The surface that this binder covered on bacterial 6-carboxy-5,6,7,8-tetrahydropterin synthase centered on an exposed strand, where a glycine sat between two histidines. Small serine and alanine side chains lay alongside it, and nearby ran a loop bearing histidines and an arginine, flanked by aspartates.

Target sequence: MFHISKEFHFSASHQLTSLPPNHQCARQHGHNYIVVVELSAKELDALGFVRDYHDLAPLKRYIDESFDHRHLNDVLGHEKVTAECLARHFYEWCKARLPQTTAVRVSETPKTWAEYRP

The starting minibinder, 78 residues long: GLRNLEKVDWREIEYEGKRVEVWVYRDKNGKFYFIAFEKDPEGNEFWPIDSKPVLKYIKENGLLSLFDEDIAEAIKAV

The two are predicted to dock like this:
């Protein structure tokens, strides 16, 4: 199985309203997010690719226009705005457009990652 | 929330020895809104702070040139 990935960045605020009110993350705060999309194929195409990386340009535009420097609760229209939920959200967005999509990982900090791999 | 506001700009400055980022939005009538965040030293998280003192600092310390003219005029009015 061949795997390729591409990294995307955005800054956003969120509020985890389901946490106890005195919990630090129950207050509005922000992160510099990293999103990594993995595409996979058992066989390469005639040019030796899993998929052209240029085909991820719509994802970059989506992130830049809808997520970057925005409040995630407003963007998504609900309060489930954890890194895990974002990973699933971007996976579903990518899978609908790029059948080779196998996983999405989201980081809120350089040392912590959430992955959605169905 | 910010759902119906146009994202216009964002700038990082140094304020009181800290990294602060100002986010700029505009409504359908052209009115500007500002949100300020203080970044932790590692840059991993940022927390909201009162934007009014930050905008006053920008105005008084020659930082208006970081912004387009229409945004700079709105900062002066704060």
């Amino acid at each position: 199985m061949f795997h390729i990935s591409k990294e995307f960045h955005f800054s956003a605020s969120h509020q985890l309203t389901s946490l106890p009110p005195n919990h630090q993350c129950a207050r509005q705060h922000g992160h510099n997010y990293i999103v990594v999309v993995e595409l996979s194929a058992k066989e390469l195409d005639a040019l030796g690719f899993v998929r052209d990386y240029h085909d991820l340009a719509p994802l970059k535009r989506y992130i830049d226009e809808s997520f970057d420097h925005r409040h995630l609760n407003d963007v998504l229209g609900h309060e489930k705005v954890t890194a895990e939920c974002l990973a699933r959200h971007f996976y579903e967005w990518c899978k609908a457009r790029l059948p080779q999509t196998t996983a999405v990982r989201v980081s809120e900090t350089p040392k912590t990652w959430a992955e959605y791999r169905p | 929330g910010l759902r119906n506001l146009e994202k216009v700009d964002w700038r990082e400055i140094e304020y009181e020895g800290k990294r602060v980022e100002v986010w700029v939005y505009r409504d359908k009538n052209g009115k500007f809104y500002f949100i300020a965040f203080e970044k932790d030293p590692e840059g991993n998280e940022f927390w909201p702070i009162d934007s009014k003192p930050v905008l006053k600092y920008i105005k008084e310390n020659g930082l208006l040139s970081l912004f387009d003219e229409d945004i700079a005029e709105a900062i002066k009015a704060v």

All structures and binding outcomes here were computed by a predictive model, and none was measured. Mutations always refer to the binder, and each step was made on the running best and compared with it.

Step 1 made N44L and P48V in the binder's fourth strand. N44 had a backbone hydrogen bond to target H31 and rested against P110, while P48 only grazed target Q28 and H29. In this model, the pair appeared to leave the binder no better or worse at binding, so the starting design stayed. V48 gained a backbone-to-backbone bond with target Q28, but L44 lost the bond to H31, and the effects may have cancelled.

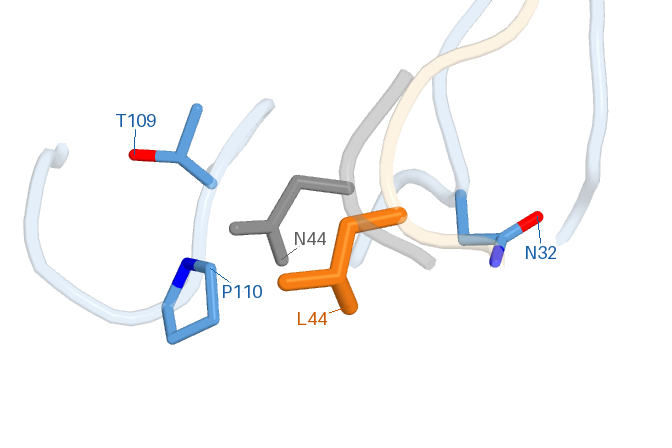
N44L beside target N32, T109 and P110, with the old side chain gray, the new one orange and target residues blue. Each close-up shows one of several predicted models, with close polar atoms joined by dashes; some don't hold up in repeat predictions, and the text doesn't count them.

Step 2 paired N44S, at the same spot by target P110, with W47Y, whose tryptophan lay against target Q24 and H29. Predicted binding by this variant trailed that of the running best. Y47 kept H29 and hydrogen-bonded to Q24, but S44 hardly reached the target. Both side chains shrank, so lost surface contact was a plausible cause.

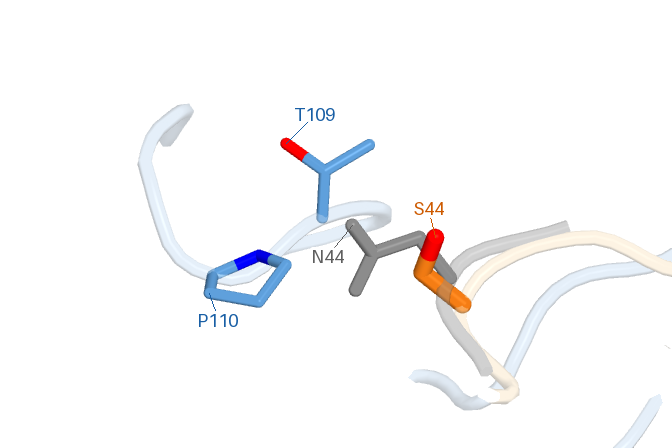
N44S near target T109 and P110.

Step 3 introduced R3Y and N44Y. R3, in the binder's opening loop, leaned on target D74, and N44 met target H31 and P110. Put simply, the mutations were predicted to make the binder stick more tightly, and both entered the running best. Y44 kept the asparagine's contacts. Y3 found new partners, hydrogen-bonding to target Q28, making a backbone bond with R70 and lying against R70 and H71. A ring tipped with a hydroxyl suits such flat, polar neighbors, though this step alone could not divide the credit.

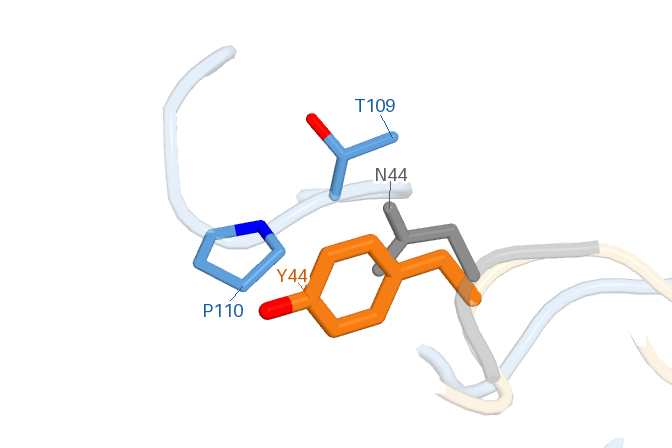
N44Y near target T109 and P110.

Step 4 combined Y3R with K7F. Y3 touched target Q28, R70 and H71, while K7, in the first strand, hydrogen-bonded to the backbone of target D64 and D68 and lay along H69 and R70. Next to the running best, the variant was predicted to bind worse. R3 returned to target D74, and F7 still touched H69 and R70 but had no side-chain donor for the backbone bonds. Any relief from removing a positive charge near target R70 apparently failed to cover the losses.

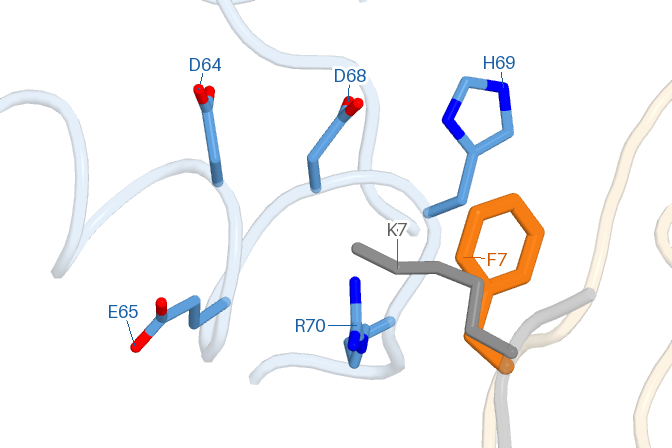
K7F among target D64, D68, H69 and R70.

Step 5 made F37L and F46L. F37, in the third strand, touched target S13. F46, in the fourth, covered target A12, G30 and H31 and paired its backbone with G30. With these mutations, the binder was expected to bind far less strongly. L37 had no lasting contact, and L46 kept the backbone pairing but lost A12. Small target residues leave room for a broad ring, which leucine probably could not fill.

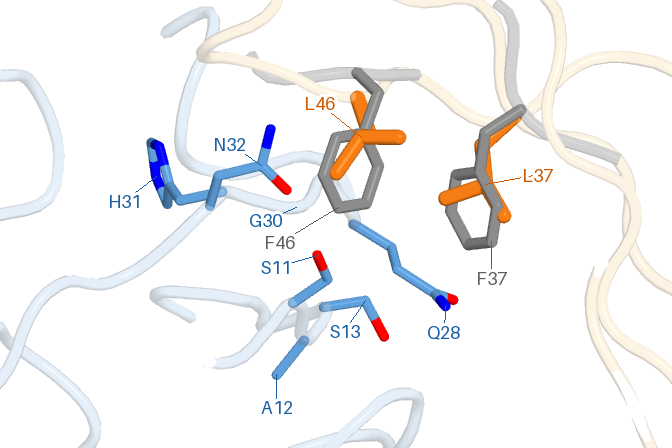
F46L and F37L facing target A12, S13, G30 and H31.

Step 6 tried Y3N and K7R, replacing the ring against target R70 and H71 and the lysine bonded to target D64 and D68. In this model, the pair appeared to leave the binder worse at binding. R7 preserved those hydrogen bonds, whereas N3 merely rested on target D74, making the missing tyrosine the likelier cause.

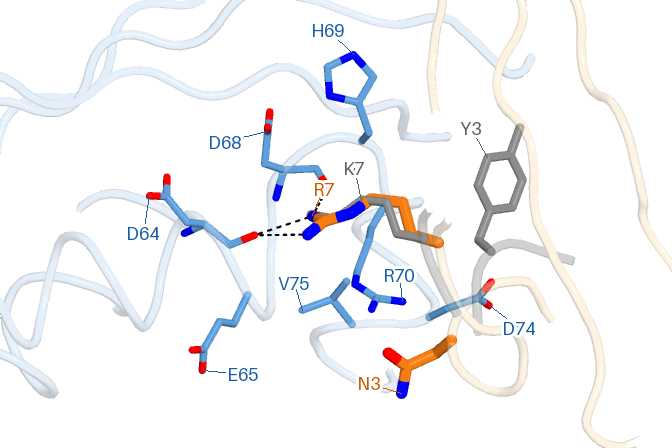
K7R and Y3N with target D64, D68, H69, R70 and D74.

Step 7 made E21Y and F37I. E21, in the second strand, hydrogen-bonded to target H69, and F37 sat on target S13. Computed binding by the variant fell far behind that of the running best. The model could not place the binder reliably, so no contacts were available to explain the drop.

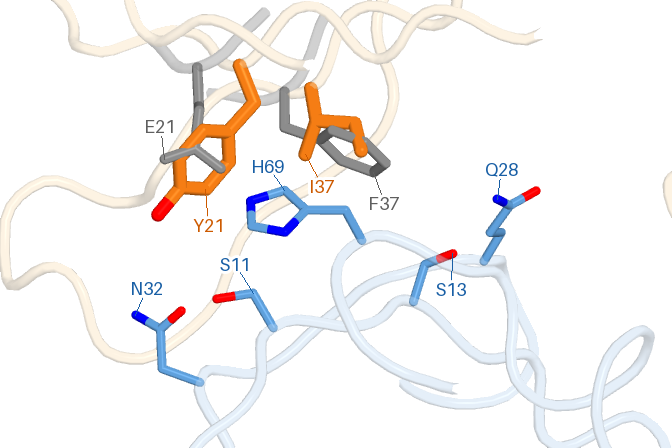
E21Y and F37I with target S11, S13 and H69.

Step 8 made F46M alone, replacing the ring over target A12, G30 and H31. Put simply, it made the modelled binder stick less tightly. M46 held on to G30 and H31, backbone bond included, but lost A12 just as leucine had. A flexible chain seemed a poor substitute for a flat ring here, despite being hydrophobic too.

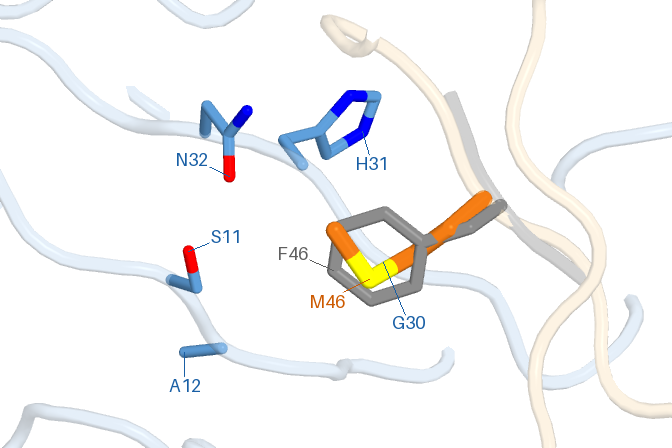
F46M over target A12, G30 and H31.

Step 9 joined F46M to Y44N, changing both the ring over target A12 and the tyrosine by target H31 and P110. Next to the running best, this variant bound worse in the prediction. N44 made the same contacts as the tyrosine, and M46 again missed A12. F46M could account for the drop by itself, leaving the value of Y44 unsettled.

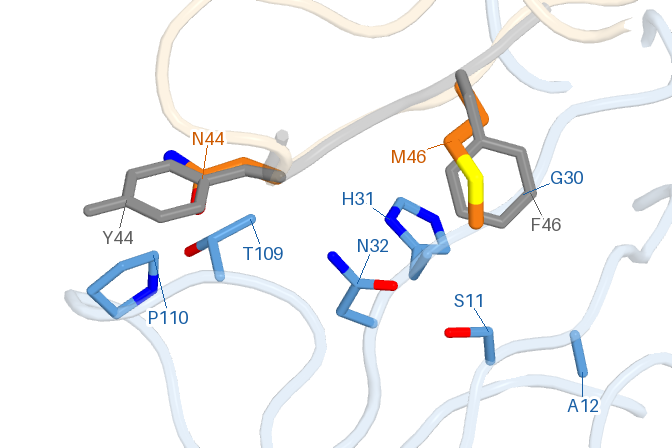
F46M and Y44N with target A12, G30, H31 and P110.

Step 10 made only Y3R, at the tyrosine that bridged target Q28, R70 and H71. Mutated this way, the binder was expected to bind less strongly. R3 fell back on target D74, and binder L2 regained a backbone bond there. This single change supported a contribution from Y3 itself, probably through contacts that neither arginine nor asparagine had reproduced.

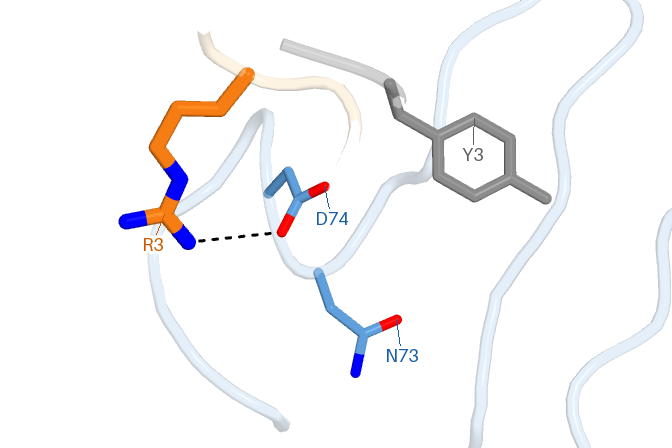
Y3R near target N73 and D74, with the old binder laid onto the new pose.

Step 11 made G43A and P48L. G43, in a loop, had a backbone hydrogen bond to target N32, and P48 by now rested on target Q28. In this model, the pair appeared to leave the binder better at binding, and both were carried forward. A43 lost its bond, but L48 lay against Q28 and paired with its backbone. Proline lacks the amide hydrogen that other residues can donate, so replacing it may have extended the strand pairing. Valine had made that bond in step 1 without a net gain, however, so the side chain or the accompanying mutations presumably mattered too.

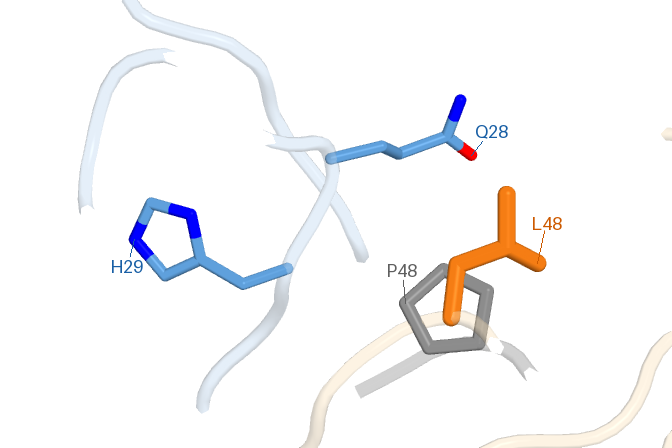
P48L beside target Q28 and H29.

Step 12 applied F46M to the new running best, where F46 still covered target A12, G30 and H31. Predicted binding trailed that of the running best by a wide margin. The A12 contact vanished again, and the added backbone bond nearby did not seem to make the ring dispensable.

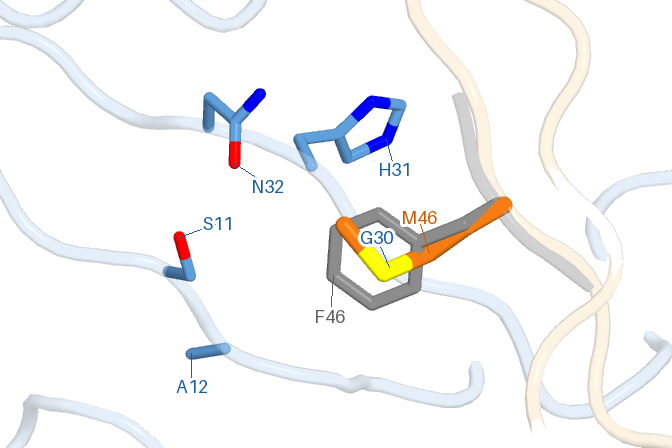
F46M with target S11, A12, G30, H31 and N32.

Step 13 combined Y44S and W47Y. Y44 lay on target T109 and P110 and had a backbone bond to H31, while W47 spanned target Q24, R27 and H29. Put simply, the pair loosened the binder's predicted grip. S44 only skimmed the surface, and Y47 retained just H29. As in step 2, smaller side chains seemed to cover too little, though neither mutation was tested alone.

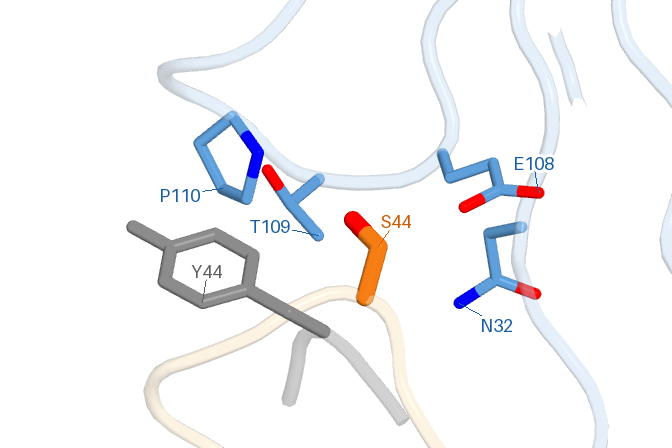
Y44S near target N32, E108, T109 and P110.

Step 14 made G1S at the binder's N-terminus, where glycine had no persistent contact. Next to the running best, the variant was predicted to bind better, and it took over that role. S1 hydrogen-bonded to target D74. A small polar residue suits an exposed carboxylate, and it plausibly anchored the end of the chain.

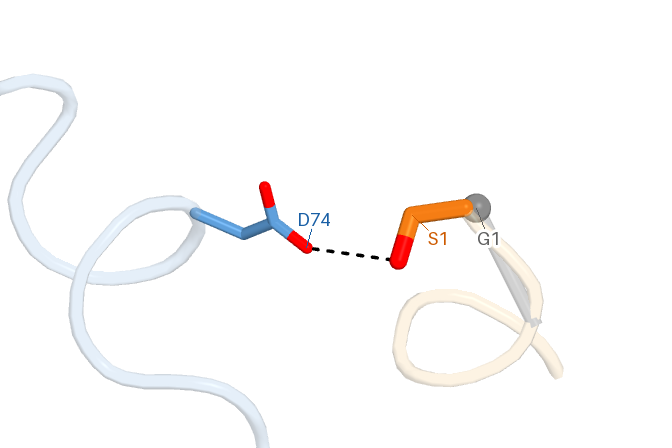
G1S beside target D74.

Step 15 paired K31E with F46M. Binder K31, in the third strand, had no stable partner on the target, while F46 sat over target A12, G30 and H31. With both mutations, the binder was expected to bind less strongly. E31 stayed out of contact, M46 lost A12, and binder L48 lost its backbone bond to target Q28. The fourth strand looked like the source of the drop.

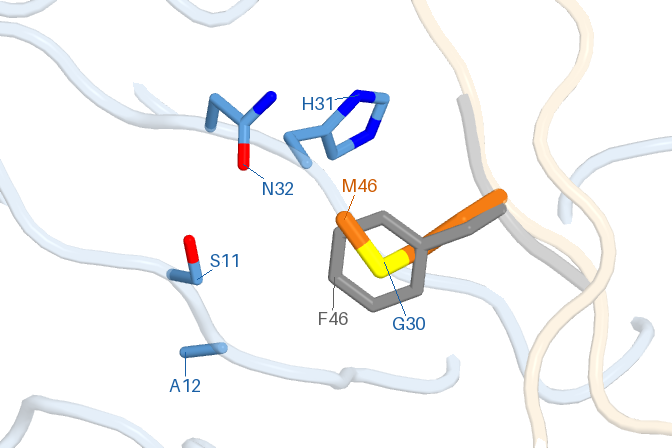
F46M facing target A12, G30 and H31.

Step 16 made F46M by itself on the same running best, again removing the ring from target A12, G30 and H31. In this model, it appeared to leave the binder far worse at binding. Besides the loss of A12, binder Y3 left target S13 and Q28 for D74, suggesting that the disturbance spread across the interface.

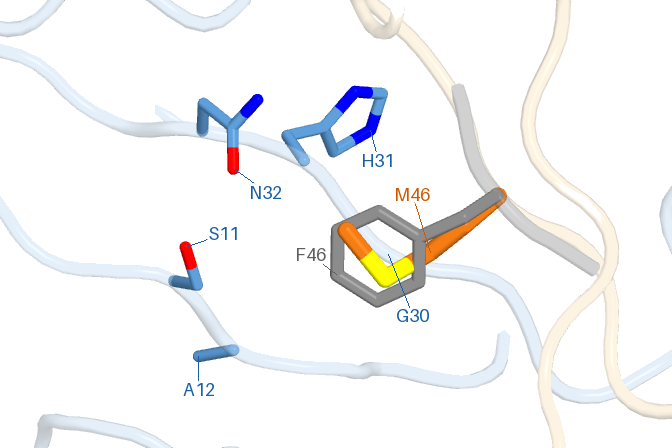
F46M alongside target S11, A12, G30 and H31.

Step 17 combined F46M, at that same patch, with S65E, in a binder loop position that made no regular target contact. Computed binding lagged far behind that of the running best. Binder E65 found no partner, and the changes at M46 and Y3 repeated those of step 16, so the methionine was probably responsible.

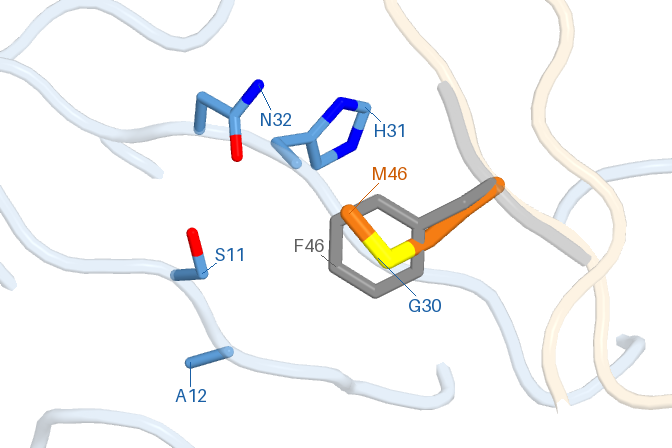
F46M near target A12, G30, H31 and N32.

Step 18 made V8A and A43G. V8, in the first strand, had no consistent target contact, and A43 just brushed target T109. Put simply, the binder was predicted to stick about as before, and the running best stayed. A8 remained out of contact, while G43 recovered its backbone bond to target N32. That A43 could be reverted with little apparent effect pointed to P48L as the useful half of step 11.

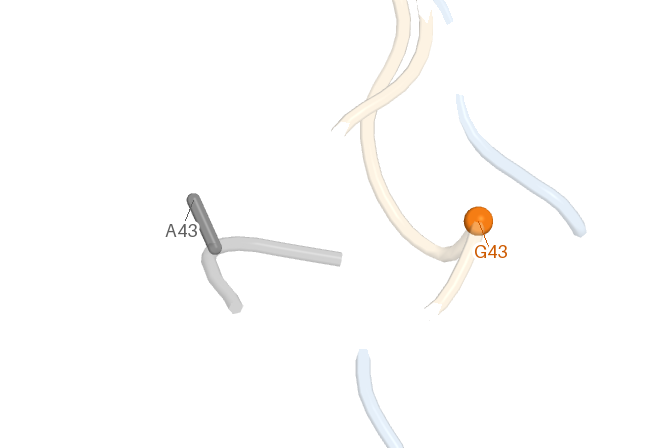
A43G, with the old binder laid onto the new pose.

The best design overall came from step 14 and carried G1S, R3Y, G43A, N44Y and P48L. It was predicted to bind far better than the starting design, with a confidently modelled interface.

Final sequence: SLYNLEKVDWREIEYEGKRVEVWVYRDKNGKFYFIAFEKDPEAYEFWLIDSKPVLKYIKENGLLSLFDEDIAEAIKAV

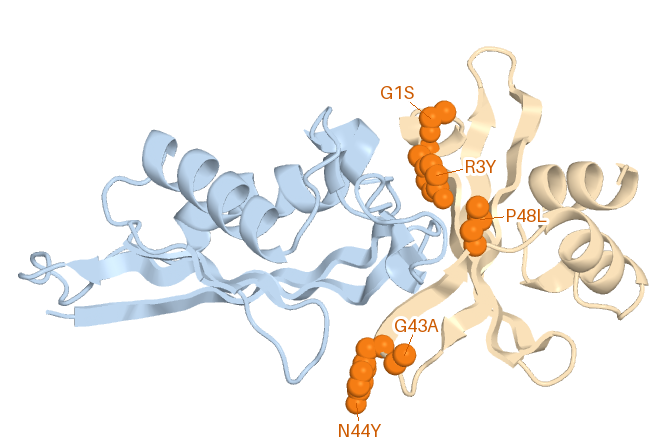
The final complex, with the target pale blue, the binder pale orange and side chains that differ from the start as orange spheres.

On this target, the predictions favored a binder strand that paired with the backbone of target Q28 and G30 and carried large side chains. The clearest preference was for phenylalanine at binder position 46, reaching target A12. Leucine at 48 supplied a backbone donor and contact with target Q28. Tyrosine at 44 covered target T109 and P110, tryptophan at 47 covered Q24, R27 and H29, and phenylalanine at 37 met S13, although these three were only ever changed alongside other positions.

Around the target's histidine-bearing loop, the predictions favored tyrosine at binder position 3, against target R70 and H71, and serine at 1, bonded to target D74. Lysine at 7 donated hydrogen bonds to the target backbone, while binder W10, W23 and Y25, never varied, surrounded target H69. The changes to avoid, by these predictions, were trading interface rings for smaller or more flexible side chains, above all at 46, and replacing the tyrosine at 3 with arginine or asparagine.